# A nanobody on the molybdopterin synthase sulfur carrier subunit

The starting design is a 123-residue nanobody modelled against the bacterial sulfur carrier subunit of molybdopterin synthase. Every structure and binding effect here is computed, and none has been measured.

Target: MMSKIRTTIKFFASMKDAIGERERTVLLPEGSNVDYILKDLKNQYPKLAKMIDCSFIALNEEYALKHTLLKEGDSLAIIPPVSGG

Starting nanobody: QVQLVESGGGLVQAGGSLRLSCAASGRISSNDILAWFRQAPGKEREFVAAVAGNGVAKYADSVKGRFTISRDNAKNTVFLQMNSLKPEDTAVYYCAALVFLSGYDDGELAFYWGQGTQVTVSS

Structure prediction before any mutation:
Amino acid sequence: MMSKIRTTIKFFASMKDAIGERERTVLLPEGSNVDYILKDLKNQYPKLAKMIDCSFIALNEEYALKHTLLKEGDSLAIIPPVSGG
Amino acid sequence: QVQLVESGGGLVQAGGSLRLSCAASGRISSNDILAWFRQAPGKEREFVAAVAGNGVAKYADSVKGRFTISRDNAKNTVFLQMNSLKPEDTAVYYCAALVFLSGYDDGELAFYWGQGTQVTVSS
């Protein structure tokens, strides 16, 4: 049996506008890190890769690096350095 | 309301260095992001570097390894150390603050901009 963790992804500003979602809940393998999510998003939205690479990541409202491990119930905000409006 | 004032721009020869400063007034928290953008004539404003209150920084690929962003949270000041300058770095450099309006729950950021400081790199 593969263990899964639930993570909520919150999209800010131009990221929210481009994806068309304010937030998304995903199930990830236990042991996933922030980079797992970022790589998955870049695969789904290749045109957003540069925006994602420049974005700040906040895990539970604390800025995090891409190697930070995720835990059940974590909230991850993706904050691009560009205006959404 | 946040006001931003840049300083430190000027004329420098290629290979030279400049240090930009930006003083922020108003309420800036450690959750807010301070940043530098630049705009060359006839081009769109582009991201240069940004830094969070805990020191995590992001850089555009074109400046990585040459520019260093830092901030002094006590003085609400952000700095951009620009080394190994190239003529392509010529632009008006803008300080910016990315302020969370309702924390992380509503996905909204307010952008505040400075007036800009000219950097000219001659060959």

Numbering runs sequentially along each chain, without an antibody scheme. The nanobody's CDR1 and CDR2 gather around target F56 and Y63. Its CDR3 covers target F12 and I79, forms salt bridges with target K10 and K16, and reaches the target's tail at P81 to S83. Each mutant is compared with the baseline, the best design up to that point.

## The aromatic side chains and the edge of CDR2

The way I see it, Y104D is a predicted loss for binding. Binder Y104 lies against target F12, A58, E61, A77 and I79, and with aspartate there the complex has no reliable pose. A short, charged side chain is probably a poor fit for a mostly nonpolar patch with an acid at its rim.

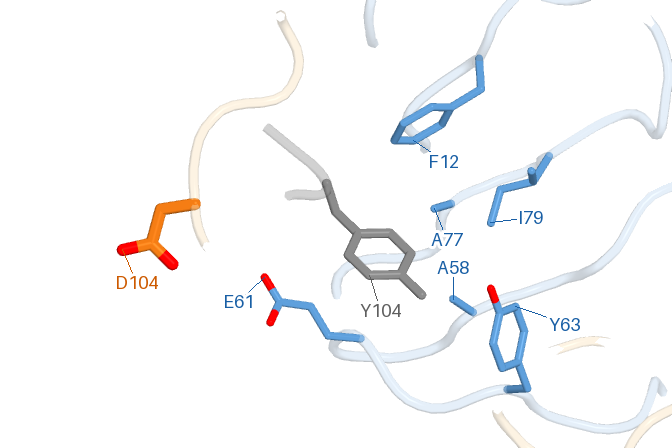
Y104D laid onto the earlier pose near target F12, E61 and I79, with the old side chain gray, the new one orange and target residues blue. Only one of the repeated predictions is pictured each time, with dashes for its possible hydrogen bonds; the text follows the consensus of the predictions, so the two can differ.

Y104H + F111G is probably indistinguishable from the baseline in predicted binding. Histidine gives up target F12 and A77, but keeps a ring against A58 and I79 and hydrogen bonds to E61 and Y63. Glycine lets go of the target's tail, while binder F37 and L98 pick up target V82. The binder's links to target A13 and K16 also disappear, so gains and losses may cancel.

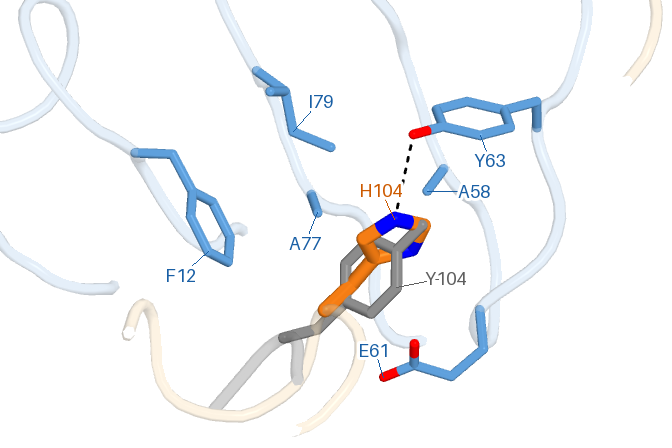
Y104H among target F12, A58, E61, Y63, A77 and I79.

The binder with A52G + D106L is predicted to be a comparable hit to the baseline. Binder A52 rests on target F56 and Y63, whereas glycine only grazes Y63. Leucine at 106 loses a backbone hydrogen bond to target R22. The pose shifts and brings framework F37 and F47 onto target F56, which may compensate.

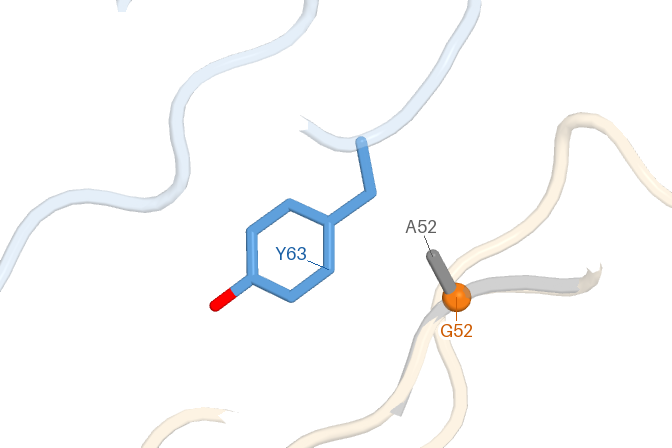
A52G beside target Y63, with the old binder laid onto the new pose.

From what the model says, F100L likely enhances binding. Phenylalanine touches target F12 and I79, while leucine keeps only F12 in this structure. Binder L109, however, now reaches target F12 and A13, so the smaller side chain may let CDR3 settle more comfortably. F100L joins the baseline.

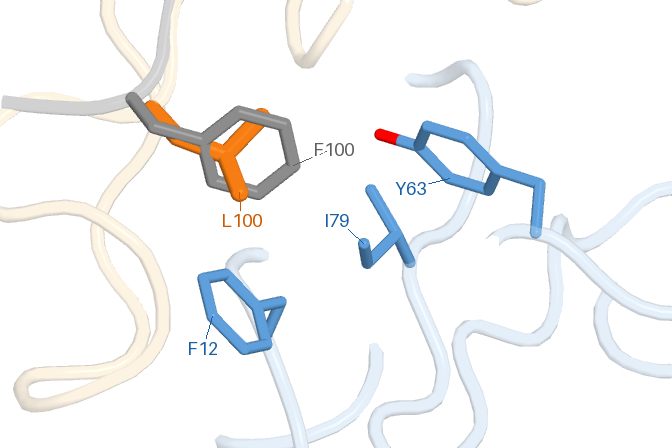
F100L with target F12, Y63 and I79.

## The CDR3 loop and the face around target F56

G107Y: no predicted change in binding. Binder G107 hydrogen bonds through its backbone to target A13 and K16. Tyrosine keeps the A13 bond, lies along target K10, F12, K16 and R22, and hydrogen bonds to E23. Meanwhile binder D105 loses its bond to target R22 and binder L109 leaves F12, perhaps offsetting the new contacts.

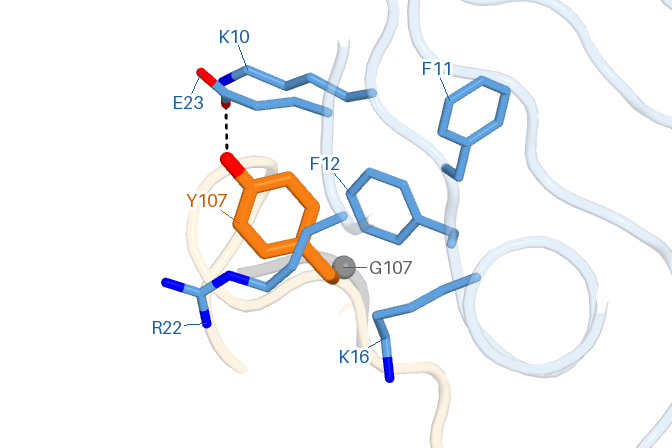
G107Y with target K10, F12, K16, R22 and E23.

Predicted binding after V56Y is on par with the baseline. Valine touches target F56, Y63 and L65, and tyrosine trades F56 for A64. Binder I33 also slips off target Y63, so the ring seems to rearrange the packing without improving it.

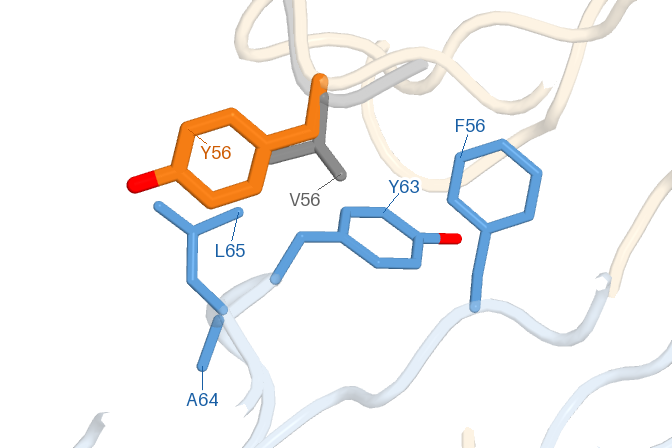
V56Y beside target F56, Y63, A64 and L65.

I read K58M + D106V as a predicted loss for binding. Methionine lies on target C54 and F56 as lysine does, but cannot make lysine's hydrogen bond to the backbone of target S55. Position 106 goes from brushing target K16 and R22 to a backbone bond with K16. The missing lysine bond could matter, as could removing an acid near basic residues, and this mutant cannot separate them.

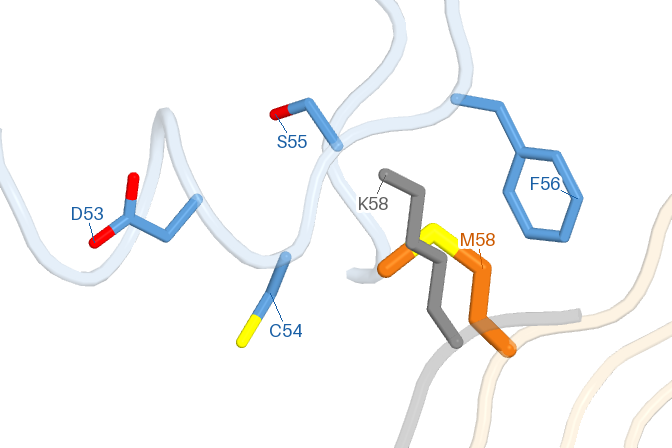
K58M beside target D53, C54, S55 and F56.

A50M + L100I is probably far looser than the baseline, going by the prediction. The binder adopts a different pose, with position 50 moving from target F56 to Y63 and position 100 losing its hold on target F12. Methionine may be too long for the space under F56, or isoleucine's branch near the backbone may disturb CDR3.

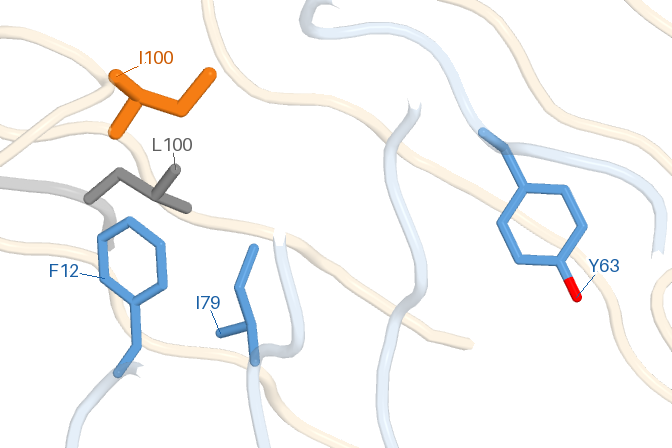
L100I with target F12, Y63 and I79.

The binder with L109I comes out as a comparable hit in the prediction. Isoleucine keeps target F12 and A13 but drops I79, which binder L100 picks up. Binder F111 also leaves target P81. The two aliphatic residues at 100 and 109 appear able to share the work of covering their patch.

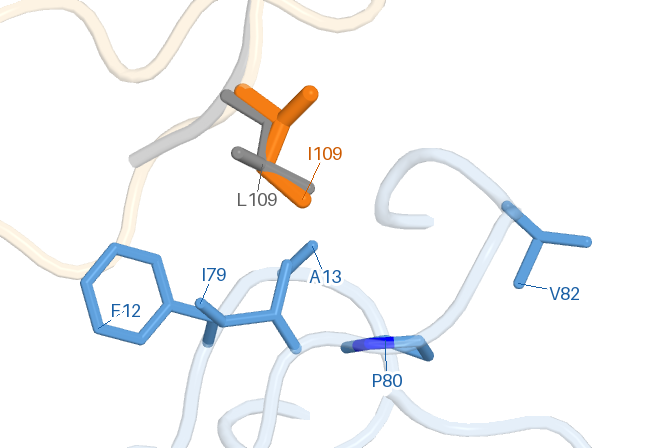
L109I among target F12, A13, I79, P80 and V82.

## The polar edges and their neighbours

According to the model, N31S likely has no effect on binding. This CDR1 position hydrogen bonds to target Y63 through its backbone, which serine does just as asparagine does.

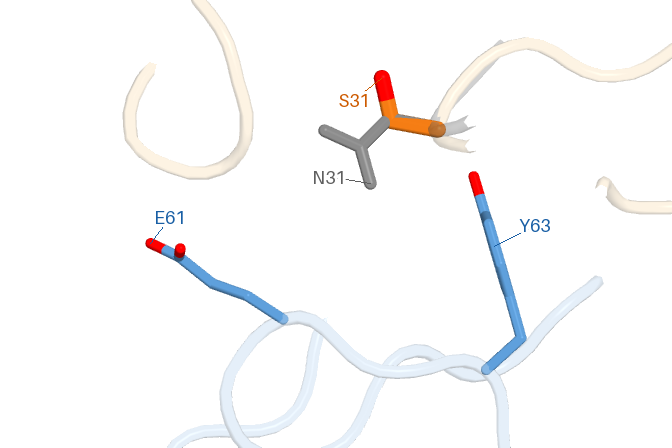
N31S near target E61 and Y63.

N54E + G107R: a far worse binder, as predicted. Binder N54 hydrogen bonds to the backbone of target Y63, and glutamate finds no stable contact in its place. Arginine at 107 keeps the A13 bond and forms a salt bridge with target E23, but brings positive charge close to target K10 and R22. Either the lost bond or the repulsion could be responsible.

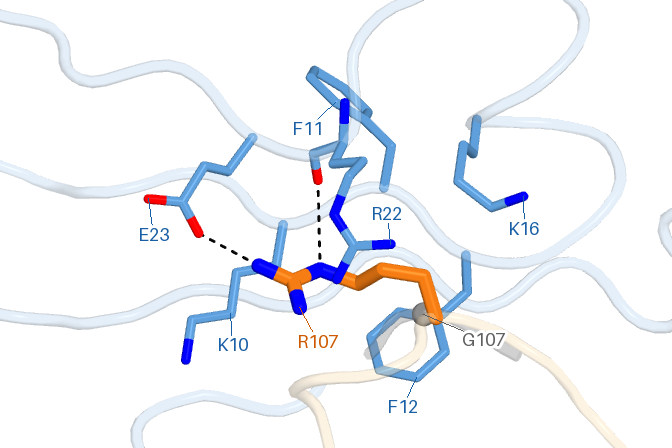
G107R among target K10, F12, K16, R22 and E23.

Computed binding after A52G + E108K is far worse than that of the baseline. Glycine again barely reaches target Y63, and the pose shifts, pulling binder F47 off target C54 and P81. Lysine at 108 loses the salt bridge with target K16. A52G was tolerated in an earlier pair, as was losing this bridge in another, so I suspect the added positive charge, though it is not tested alone.

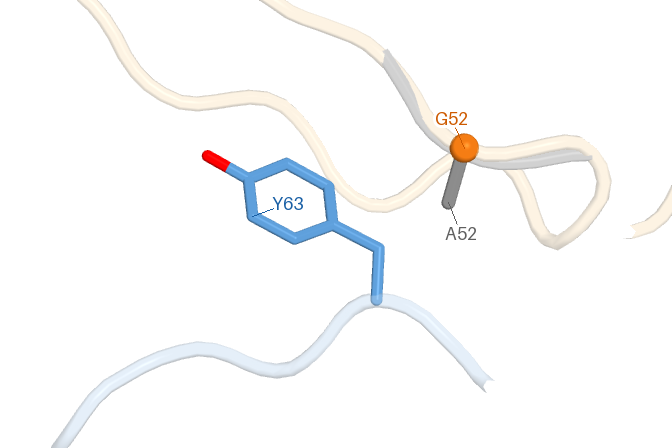
A52G near target Y63, with the old binder laid onto the new pose.

To my eye, G107P + L109Y is a predicted loss for binding. Proline touches target F12 but loses the backbone bonds to A13 and K16, plausibly because it has no amide hydrogen and restricts the loop. Tyrosine at 109 leaves target F12, stays on A13 and I79, and bonds to the backbone of P80. New salt bridges from binder D105 and D106 to target K10 and R22 apparently do not make up the difference.

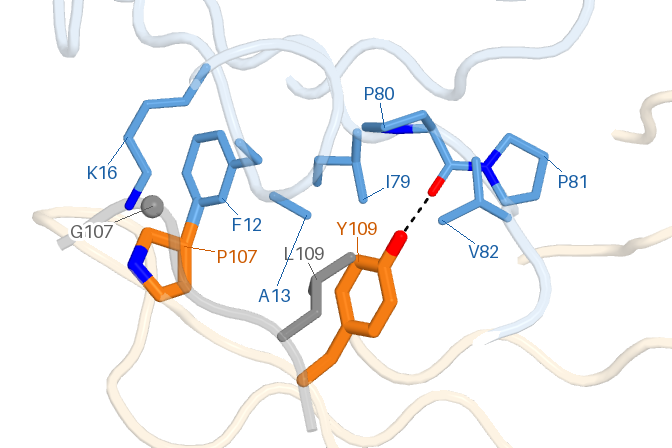
L109Y and G107P with target F12, A13, K16, I79 and P80.

## CDR2 and CDR3 together

V56I + G107Y is predicted to be probably tighter than the baseline. Isoleucine keeps valine's contacts with target F56, Y63 and L65 and adds A64. Tyrosine again lies along target K10, K16 and R22 and bonds to A13 and E23. G107Y alone was neutral, which points to isoleucine or to the combination. Both join the baseline.

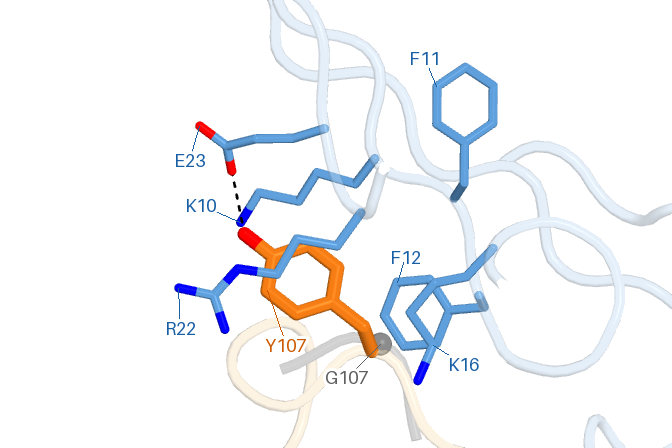
G107Y beside target K10, K16, R22 and E23.

The binder with A50G + F111V is a stronger predicted hit than the baseline. Glycine only skims target F56, which alanine rested against, and binder I56 leaves that ring too. Valine at 111 keeps target S83 but drops V82. The contacts do not explain the gain, though smaller side chains might relieve crowding. Both substitutions are carried forward.

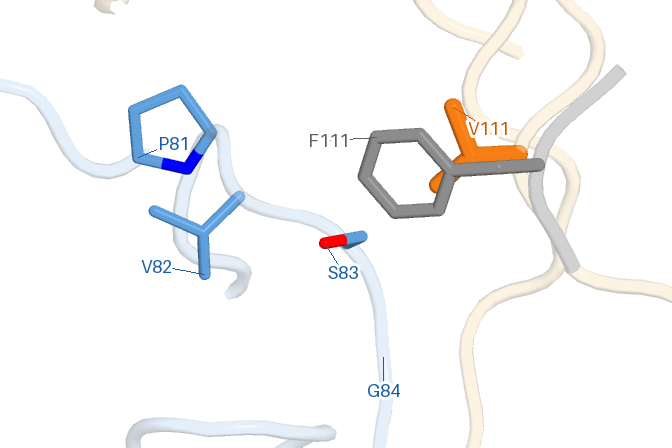
F111V beside target P81, V82, S83 and G84.

From what the model says, L100F + Y107G likely diminishes binding by a large margin. Both restore starting residues. Phenylalanine touches target F12 and I79 just as leucine does in this baseline, but glycine loses tyrosine's contacts and the A13 backbone bond. Binder Y104 also loses a backbone bond to target K10, and binder L109 leaves I79. The loop now seems to depend on L100, Y107 or both.

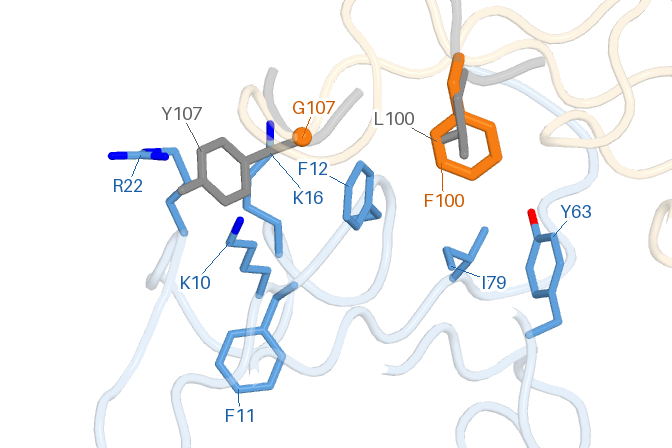
Y107G and L100F with target K10, F12, K16, R22 and I79.

## What this target wants

The best design carries A50G + V56I + F100L + G107Y + F111V. It has a confidently modelled interface and is predicted to bind far better than the start.

Final nanobody: QVQLVESGGGLVQAGGSLRLSCAASGRISSNDILAWFRQAPGKEREFVAGVAGNGIAKYADSVKGRFTISRDNAKNTVFLQMNSLKPEDTAVYYCAALVLLSGYDDYELAVYWGQGTQVTVSS

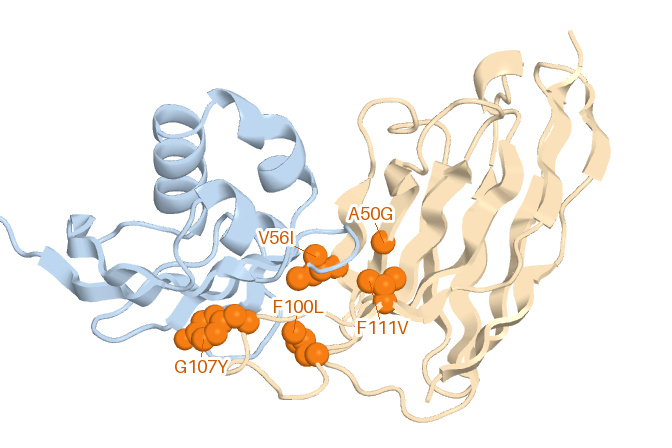
The final complex, with the target pale blue, the binder pale orange and side chains that differ from the start as orange spheres.

The predictions favor nonpolar cover for target F12 and I79: leucine at binder 100, leucine or isoleucine at 109, and a ring at 104. At the neighbouring basic edge, they favor acids at binder 105 and 108, facing target K10 and K16. Binder 107 should keep its backbone bond to target A13, and tyrosine suits it in the company of I56.

Around target F56 and Y63, the favored binder has I33, A52 and I56 for packing, N54 for a hydrogen bond, and K58 alongside target C54. Small residues at binder 50 and 111 do well as a pair, while framework F37 and F47 and CDR3 L98 cover target P81.

The clearest thing to avoid is aspartate at binder 104. The predictions also disfavor positive charge at 107 or 108, proline at 107, methionine at 50 and glutamate at 54, with the caution that each appears only alongside another substitution.